Stepwise changes to a nanobody modelled against a green algal AAA+ ATPase

The starting design was a 123-residue nanobody (VHH) placed against an AAA+ ATPase domain-containing protein from core chlorophytes, possibly a single domain of that protein. Residues are numbered sequentially along each chain, not by an antibody scheme.

Target: MAKRHIFVTGPPGVGKTTLCTAVAADLLRKGLCVTGFHTTEQRDSSGERTGFQVVTMDGKRGELARVKEAGAGPRVGKYLVNVPSFEALALPTLRKGQGLVVIDEVGKMELFSRGFFPAVRAVLDAPGAVVLGSVPVPRSGAAPLREVAEVTSRPDVEVVVVTRENRDRLVGELSDRLSGSLQALAPAQPTEQSA

Starting nanobody: QVQLQESGGGLVQAGGSLRVSCAASGRTSSIYLMAWFRQAPGKEREFLAAMDRDGNTVYGDSVRGRFTISRDYAKNSVDLQLDGLRPEDTAVYYCAALALTRSSTYLILNSYWGQGTQVTVSS

Modelled complex:
Amino acid sequence: MAKRHIFVTGPPGVGKTTLCTAVAADLLRKGLCVTGFHTTEQRDSSGERTGFQVVTMDGKRGELARVKEAGAGPRVGKYLVNVPSFEALALPTLRKGQGLVVIDEVGKMELFSRGFFPAVRAVLDAPGAVVLGSVPVPRSGAAPLREVAEVTSRPDVEVVVVTRENRDRLVGELSDRLSGSLQALAPAQPTEQSA
Amino acid sequence: QVQLQESGGGLVQAGGSLRVSCAASGRTSSIYLMAWFRQAPGKEREFLAAMDRDGNTVYGDSVRGRFTISRDYAKNSVDLQLDGLRPEDTAVYYCAALALTRSSTYLILNSYWGQGTQVTVSS
Repeated sequence: MAKRHIFVTGPPGVGKTTLCTAVAADLLRKGLCVTGFHTTEQRDSSGERTGFQVVTMDGKRGELARVKEAGAGPRVGKYLVNVPSFEALALPTLRKGQGLVVIDEVGKMELFSRGFFPAVRAVLDAPGAVVLGSVPVPRSGAAPLREVAEVTSRPDVEVVVVTRENRDRLVGELSDRLSGSLQALAPAQPTEQSA
Repeated sequence: QVQLQESGGGLVQAGGSLRVSCAASGRTSSIYLMAWFRQAPGKEREFLAAMDRDGNTVYGDSVRGRFTISRDYAKNSVDLQLDGLRPEDTAVYYCAALALTRSSTYLILNSYWGQGTQVTVSS
């Protein structure tokens, strides 16, 4: 099975989201279909991180999580996760199953959505889709996340380790590779018609 | 780079036990994670258990308490002890390894899979 899906991993702040969005922008410039979502930090006027947003590749934004001392719902550290907001924004972006699909990130916050991982699996299995996603870095001493182990073990997934040293050159390399994967899914153009 | 071979499958009666083993060979020092999956006819592949190189484990919900993953550190192999088997545990059991490798330009985590071993649980 060819490795047509790419997930990036690396420590927080290494630039995984920047890499995913830069590659997606390059594929959009090449006229390729891009769907999915990425995440961004939300900060107050003093620069303190107050939460996270989901940003769809067509520009819609909404809350993924925020710092909140009281409230019902799942938490990751000090962040209360807004599962309904995530589902309303992210899940529709995964249903097309064609072109480049950005999934940043298959992580702890997103996995509180019961519908999320089935949608990820469906996209990875879709014959017309190529996924560019991100997963949390594997950590020594911490149990692996089940869903991450499933994704990263797939024979059609390659996991690229992002470092501060390689992240800038990876944009071009991943763009070329993902463009090639998408072109390989398209019907062949007969060269005899051109000649 | 890494080759995986499952063994220990077979036919067993309901309520019985089996031990399946996954032997790794090749560049086994690069293995970061070993895992067990299963796939029954007509069903999606199901995660069962994984163990990292430090011995930390995680189990799938359907098998917690019945299956136990263990490692033979000298052989870089992992075993799955299957206890309290039921007919619905009938499946092909697959071993997988996630290993750190270097492509020509960057560091990657590659998955490697065995061919699977059949476990059949009769009533």

The nanobody's CDR3 lay along a target strand, with Leu107 and Leu109 pairing backbone to backbone with target Val161 and Val159, and Ile108 packing between them. Binder Thr105 and Tyr106 reached the target helix bearing Arg169 to Arg177. Framework Phe37, Phe47 and Trp113 covered a second target helix, from Arg146 to Ser153, while CDR1 and CDR2 touched the loop preceding it.

All structures and effects described here came from computation, and none was measured experimentally. Each round altered the best design so far, called the parent.

Round 1. Y106R ranked lower than the starting design. Binder Tyr106 had packed against target Val160 and Leu170 and hydrogen-bonded to Arg177. The variant could not be placed with confidence, but a positive charge beside Arg177 and the loss of the ring are plausible liabilities.

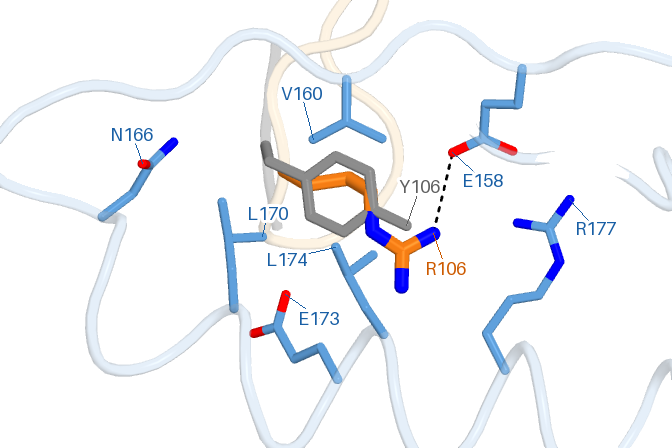
Y106R near target Val160, Leu170 and Arg177, with the old side chain gray, the new one orange and target residues blue. Here and below, any dashes link polar atoms that lie close in one sampled model; the text counts only contacts that most of the models share.

Round 2. D52G and Y106T together were predicted to weaken binding. Asp52, in CDR2, had only grazed target Ala142, whereas Tyr106 had covered Val160 and Leu170. Threonine may be too short for that patch, but no reliable pose emerged and the two effects could not be separated.

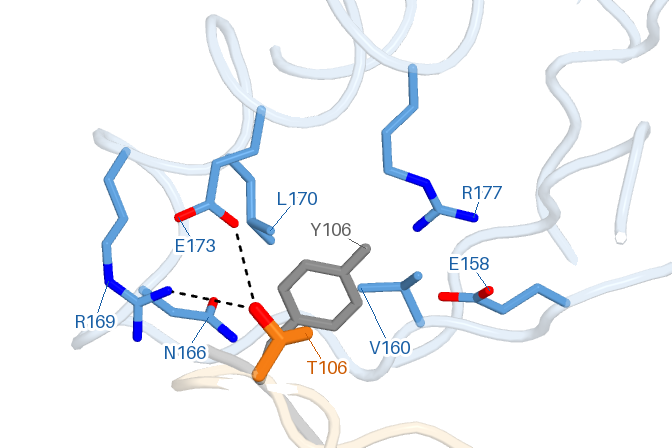
Y106T among target Val160, Leu170, Glu173 and Arg177.

Round 3. The pair D54N and L109N was predicted to be harmful. Asp54, in CDR2, had made marginal contact with target Gly141, while Leu109 had both paired with and packed on Val159. A polar amide would be expected to suit that valine poorly, although the pose was uncertain and neither change was isolated.

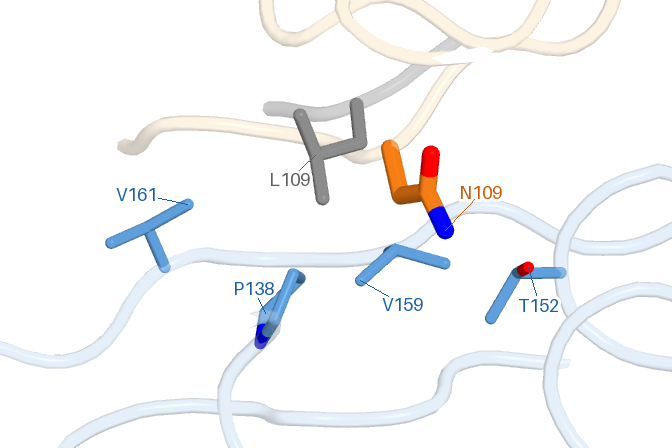
L109N laid onto the parent's pose, beside target Pro138, Val159 and Val161.

Round 4. With N110R, predicted affinity increased, and the variant became the parent. Asn110, in CDR3, had scarcely reached target Lys3, and the arginine found no stable partner. The contacts therefore did not explain the gain.

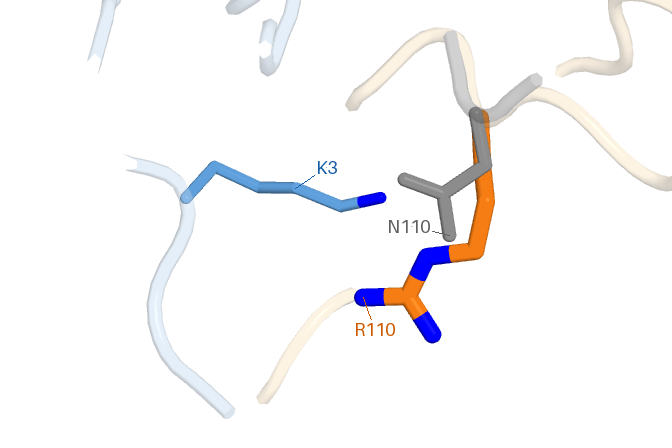
N110R shown with target Lys3.

Round 5. I108L ranked lower and was dropped. Binder Ile108 had packed on target Glu158, Val159 and Val160; leucine lost Val159, while binder Arg110 gained a salt bridge to Glu158. The shifted side-chain branch may have fitted less closely in this parent.

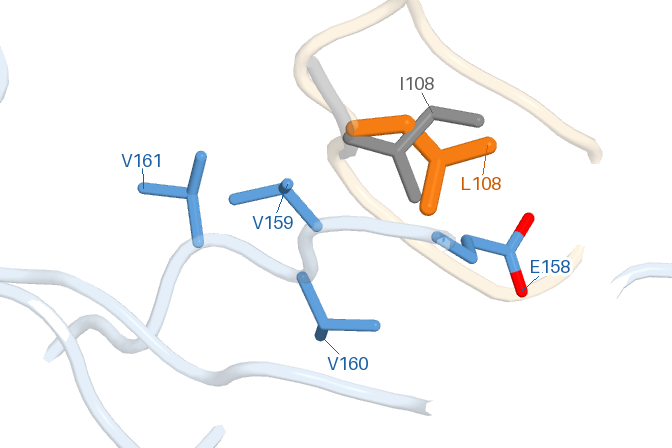
I108L against the target strand from Glu158 to Val161.

Round 6. L98K was predicted to boost binding and was carried forward. Leu98, at the base of CDR3, had simply packed on target Thr152. Lysine packed on Ala149 and hydrogen-bonded to its backbone and to Thr152 and Ser153, suggesting that a long chain with a donor tip suited this hydroxyl-bearing stretch of helix. Binder Leu109 gained packing on target Thr9 and Pro138, while binder Leu33 and Ser111 lost theirs on the helix.

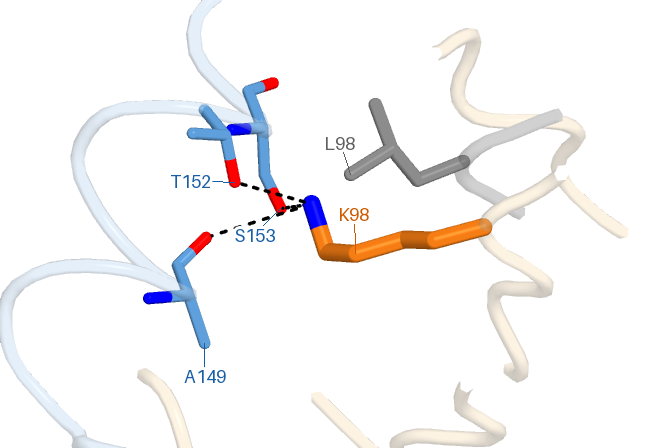
L98K beside target Ala149, Thr152 and Ser153.

Round 7. Combining D54L with I108H was predicted to diminish binding greatly. In this parent, Asp54 hydrogen-bonded to target Ser140 and the Gly141 backbone, which a leucine side chain cannot do. Histidine meanwhile put a polar ring where Ile108 had packed on the target strand. Either could have been responsible, and the variant had no dependable pose.

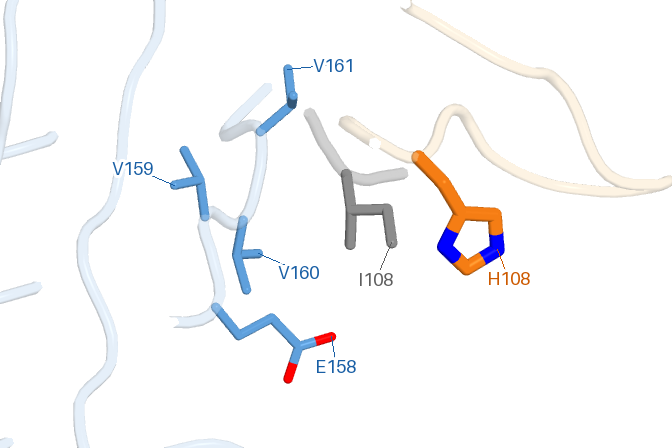
I108H laid onto the parent's pose, next to target Glu158 to Val161.

Round 8. Y106L with I108L ranked higher, and both were kept. Binder Tyr106 had packed on target Val160, Leu170 and Glu173, whereas Leu106 only brushed the helix. Leu108 again packed on Glu158 and Val160 without Val159. Binder Thr105 gained a hydrogen bond to target Glu173, and the salt bridge from Arg110 to Glu158 reappeared. Because I108L alone had ranked lower in an earlier parent, its effect may depend on its neighbours; Y106L was not tested separately.

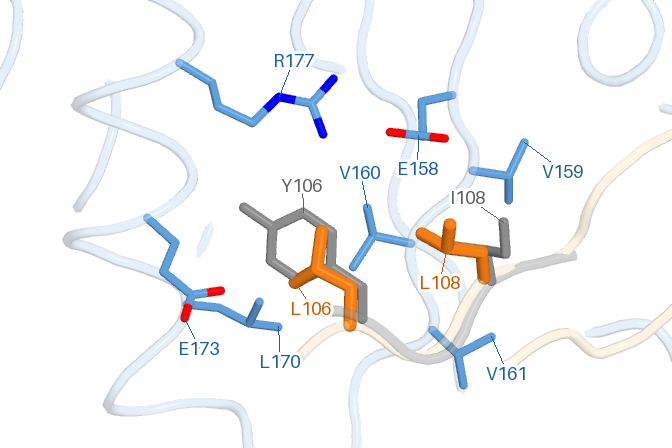
Y106L and I108L with target Glu158 to Val161, Leu170, Glu173 and Arg177.

Round 9. Y32F was predicted to be strongly harmful. Tyr32, in CDR1, had packed on target Pro138, but phenylalanine held no lasting contact. New contacts from binder Asn56 to target Ala142 and from Ser111 to the Thr152 backbone did not compensate. The hydroxyl may have helped position the ring, although no hydrogen bond from it to the target was seen.

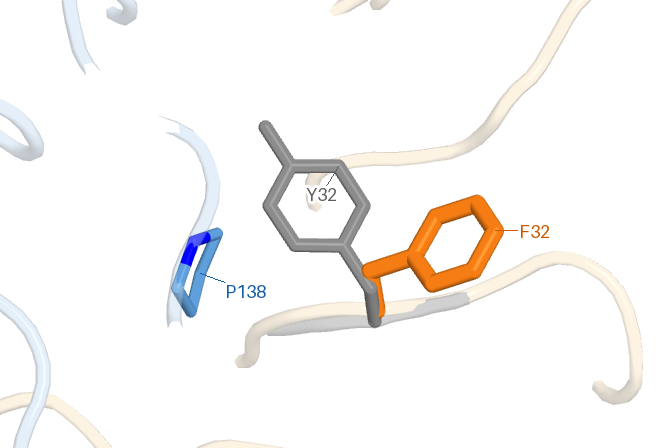
Y32F beside target Pro138.

Round 10. Predicted affinity decreased sharply with L107S. Serine retained both the backbone pairing and the contact that binder Leu107 had with target Val161, but binder Arg110 lost its salt bridge to Glu158. Serine presumably buried much less of the valine, so backbone pairing alone appeared insufficient.

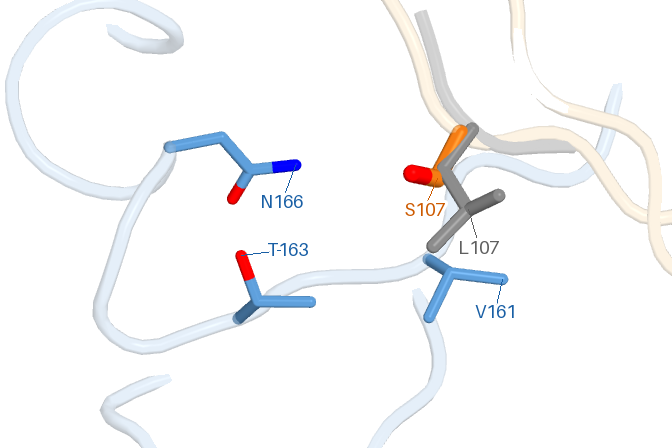
L107S near target Val161, Thr163 and Asn166.

Round 11. R110Q with S111N was predicted to weaken binding. Neutral glutamine gave up the salt bridge from binder Arg110 to target Glu158 and made no steady contact instead. Asn111 hydrogen-bonded to the backbone of target Thr152, which Ser111 had hardly touched. Binder Lys98 exchanged its hydrogen bond to target Ala149 for packing. The lost charge pair was a possible cause, but was not isolated.

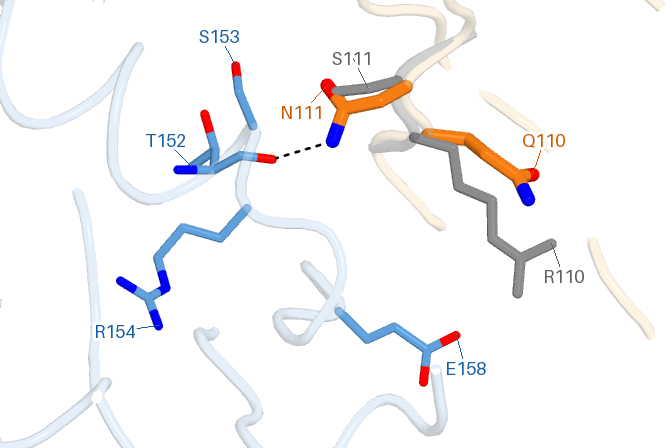
R110Q and S111N with target Thr152, Ser153, Arg154 and Glu158.

Round 12. S111N alone also ranked lower. Where binder Ser111 had made only glancing contact, asparagine bonded to the target Thr152 backbone and packed on Ser153. These added contacts did not account for the decline, which showed that round 11 could not simply be blamed on R110Q.

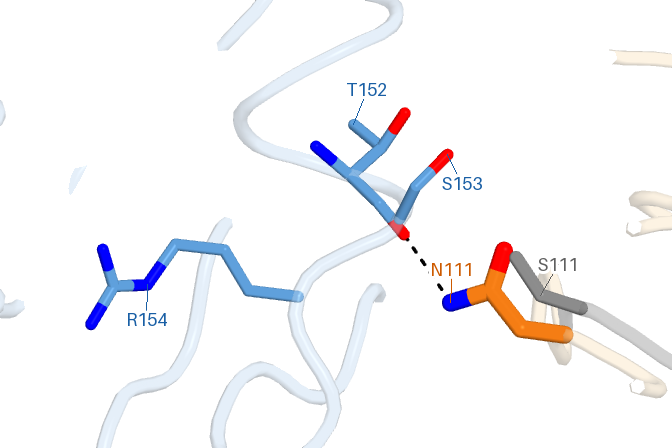
S111N beside target Thr152, Ser153 and Arg154.

Round 13. S111W was predicted to strengthen binding and gave the next parent. Unlike the small serine, tryptophan packed across target Ala149, Thr152 and Ser153 and hydrogen-bonded to the backbone and side chain of Thr152. Binder Lys98 lost its bonds to Ala149 and Thr152, and binder Asn56 its packing on Ala143. Since asparagine had also bonded to Thr152, the broad ring surface was the likelier source of the gain.

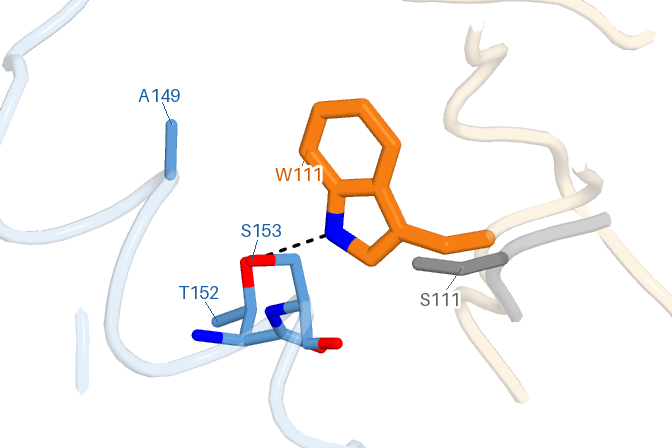
S111W against target Ala149, Thr152 and Ser153.

Round 14. N56V with W111E ranked far lower. Residue 56, in CDR2, only skimmed the target loop around Gly141 before and after. Glu111 kept a hydrogen bond to target Thr152 and packing on Ser153, but no longer covered Ala149 or Thr152. The pose shifted: binder Val58 met target Gly141, while binder Leu33, Phe37 and Phe47 lost packing on Pro144, Ser153 and Arg146, respectively. Removing the ring may have unseated this face, though N56V could have contributed.

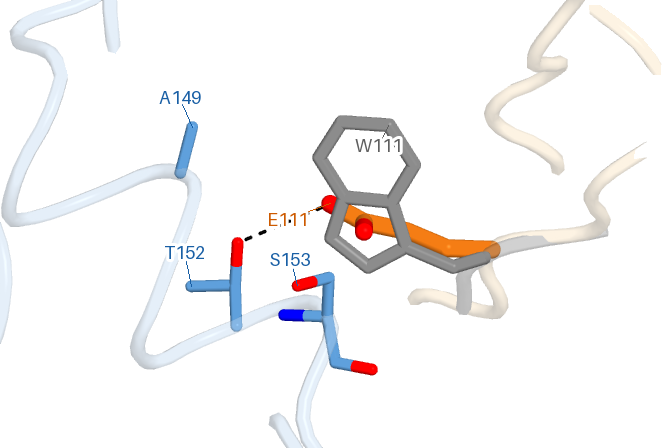
W111E with target Ala149, Thr152 and Ser153.

Round 15. L106E was predicted to diminish binding markedly. Binder Leu106 had rested lightly between the target strand and helix. Glutamate formed a salt bridge with target Arg177 but came close to the like charges of Glu158 and Glu173. Repulsion probably outweighed both that bridge and a new bond from binder Arg45 to the target Ser153 backbone.

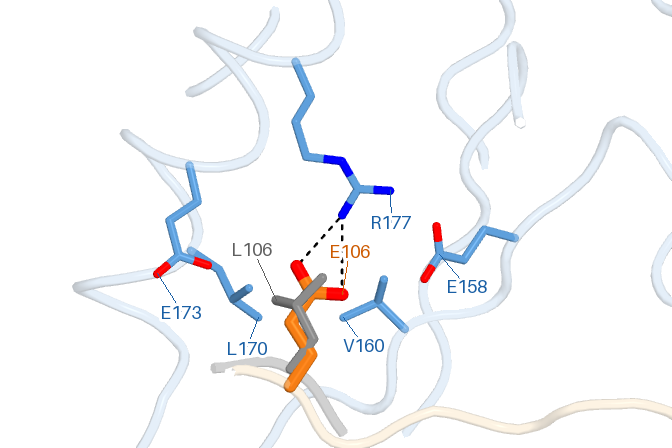
L106E among target Glu158, Val160, Leu170, Glu173 and Arg177.

Round 16. D52G, this time alone, caused a large decrease in predicted affinity. Binder Asp52 had just reached target Ala142 and Pro144, and glycine just reached Gly141. Binder Val58 gained packing on target Ala143, while Phe47 lost it on Glu150. Such small differences explained little, although glycine may have loosened CDR2.

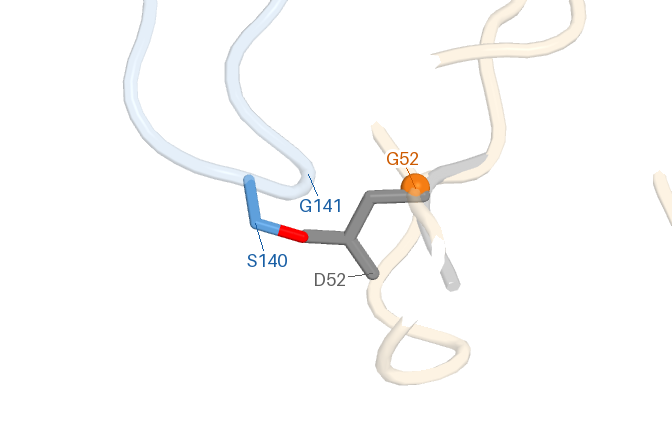
D52G near target Ser140 and Gly141, with the parent laid onto the new pose.

Round 17. L109Y was predicted to be harmful. Tyrosine preserved binder Leu109's backbone pairing with target Val159 and its packing on Val159 and Val161, and added Thr9. Elsewhere, binder Asn56 regained target Ala143, but binder Arg64 approached the like-charged target Arg146. The bulkier ring may have nudged the nanobody into a less favourable position.

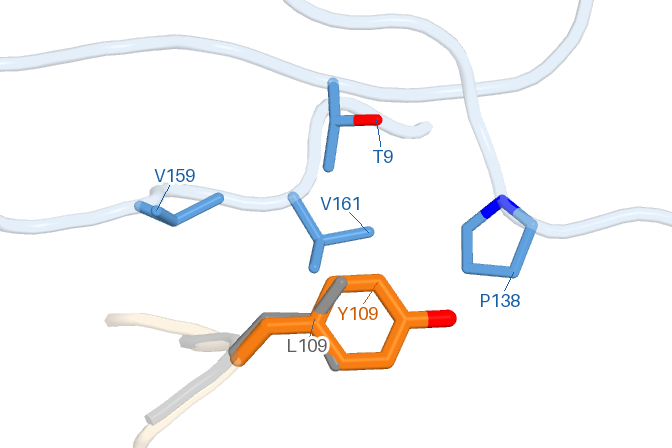
L109Y among target Thr9, Pro138, Val159 and Val161.

Round 18. L106P ranked much lower. Like binder Leu106, proline made only faint contact with target Val160, Leu170 and Glu173, and it no longer reached Glu158 or Arg177. Its rigid backbone may have distorted CDR3 immediately before the paired strand.

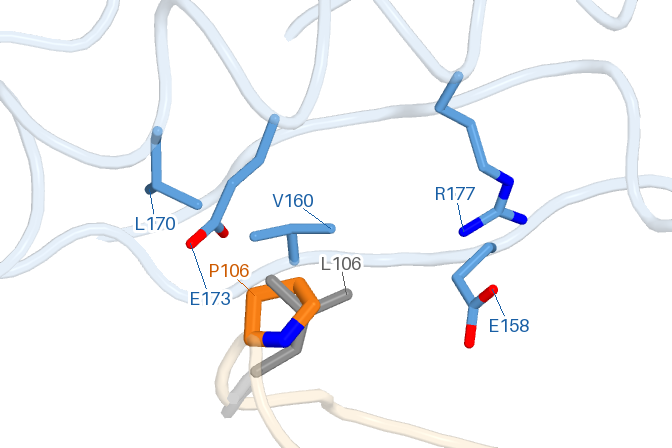
L106P near target Glu158, Val160, Leu170, Glu173 and Arg177.

The best design overall was that of round 13, carrying L98K, Y106L, I108L, N110R and S111W. It ranked far higher than the start, and its interface was predicted with confidence.

Final nanobody: QVQLQESGGGLVQAGGSLRVSCAASGRTSSIYLMAWFRQAPGKEREFLAAMDRDGNTVYGDSVRGRFTISRDYAKNSVDLQLDGLRPEDTAVYYCAAKALTRSSTLLLLRWYWGQGTQVTVSS

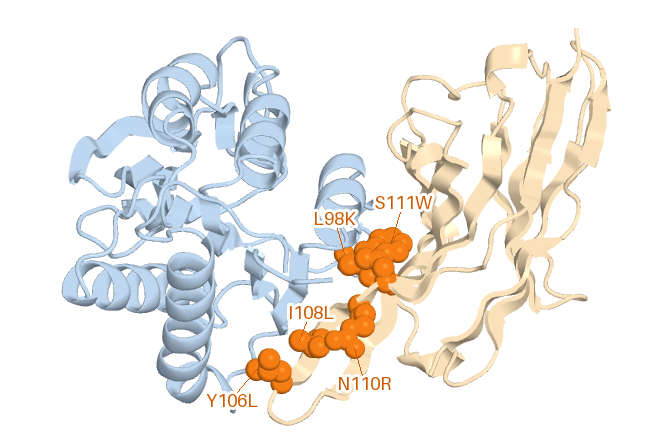
The final complex, with the target pale blue, the binder pale orange and side chains that differ from the start as orange spheres.

Overall, the predictions favoured a CDR3 paired with target Val159 and Val161, with leucines at binder positions 107 and 109, an aliphatic residue at 108 and Arg110 facing target Glu158. Against target Ala149, Thr152 and Ser153 they favoured a broad ring at binder 111, along with Lys98, whose contacts became less prominent once tryptophan arrived. Binder Phe37, Phe47 and Trp113 completed the packing on that helix, Leu33 and Val58 met target Pro144, Asp54 bonded to Ser140, and Glu44 paired with Arg121.

At binder 106, the models preferred an uncharged, fairly large side chain and disfavoured either charge or proline. They also argued against serine at 107, tyrosine at 109 and asparagine at 111, and for retaining Tyr32 and Asp52 despite their sparse contacts. An added hydrogen bond or salt bridge did not by itself raise predicted affinity, particularly where it brought like charges together or accompanied lost packing.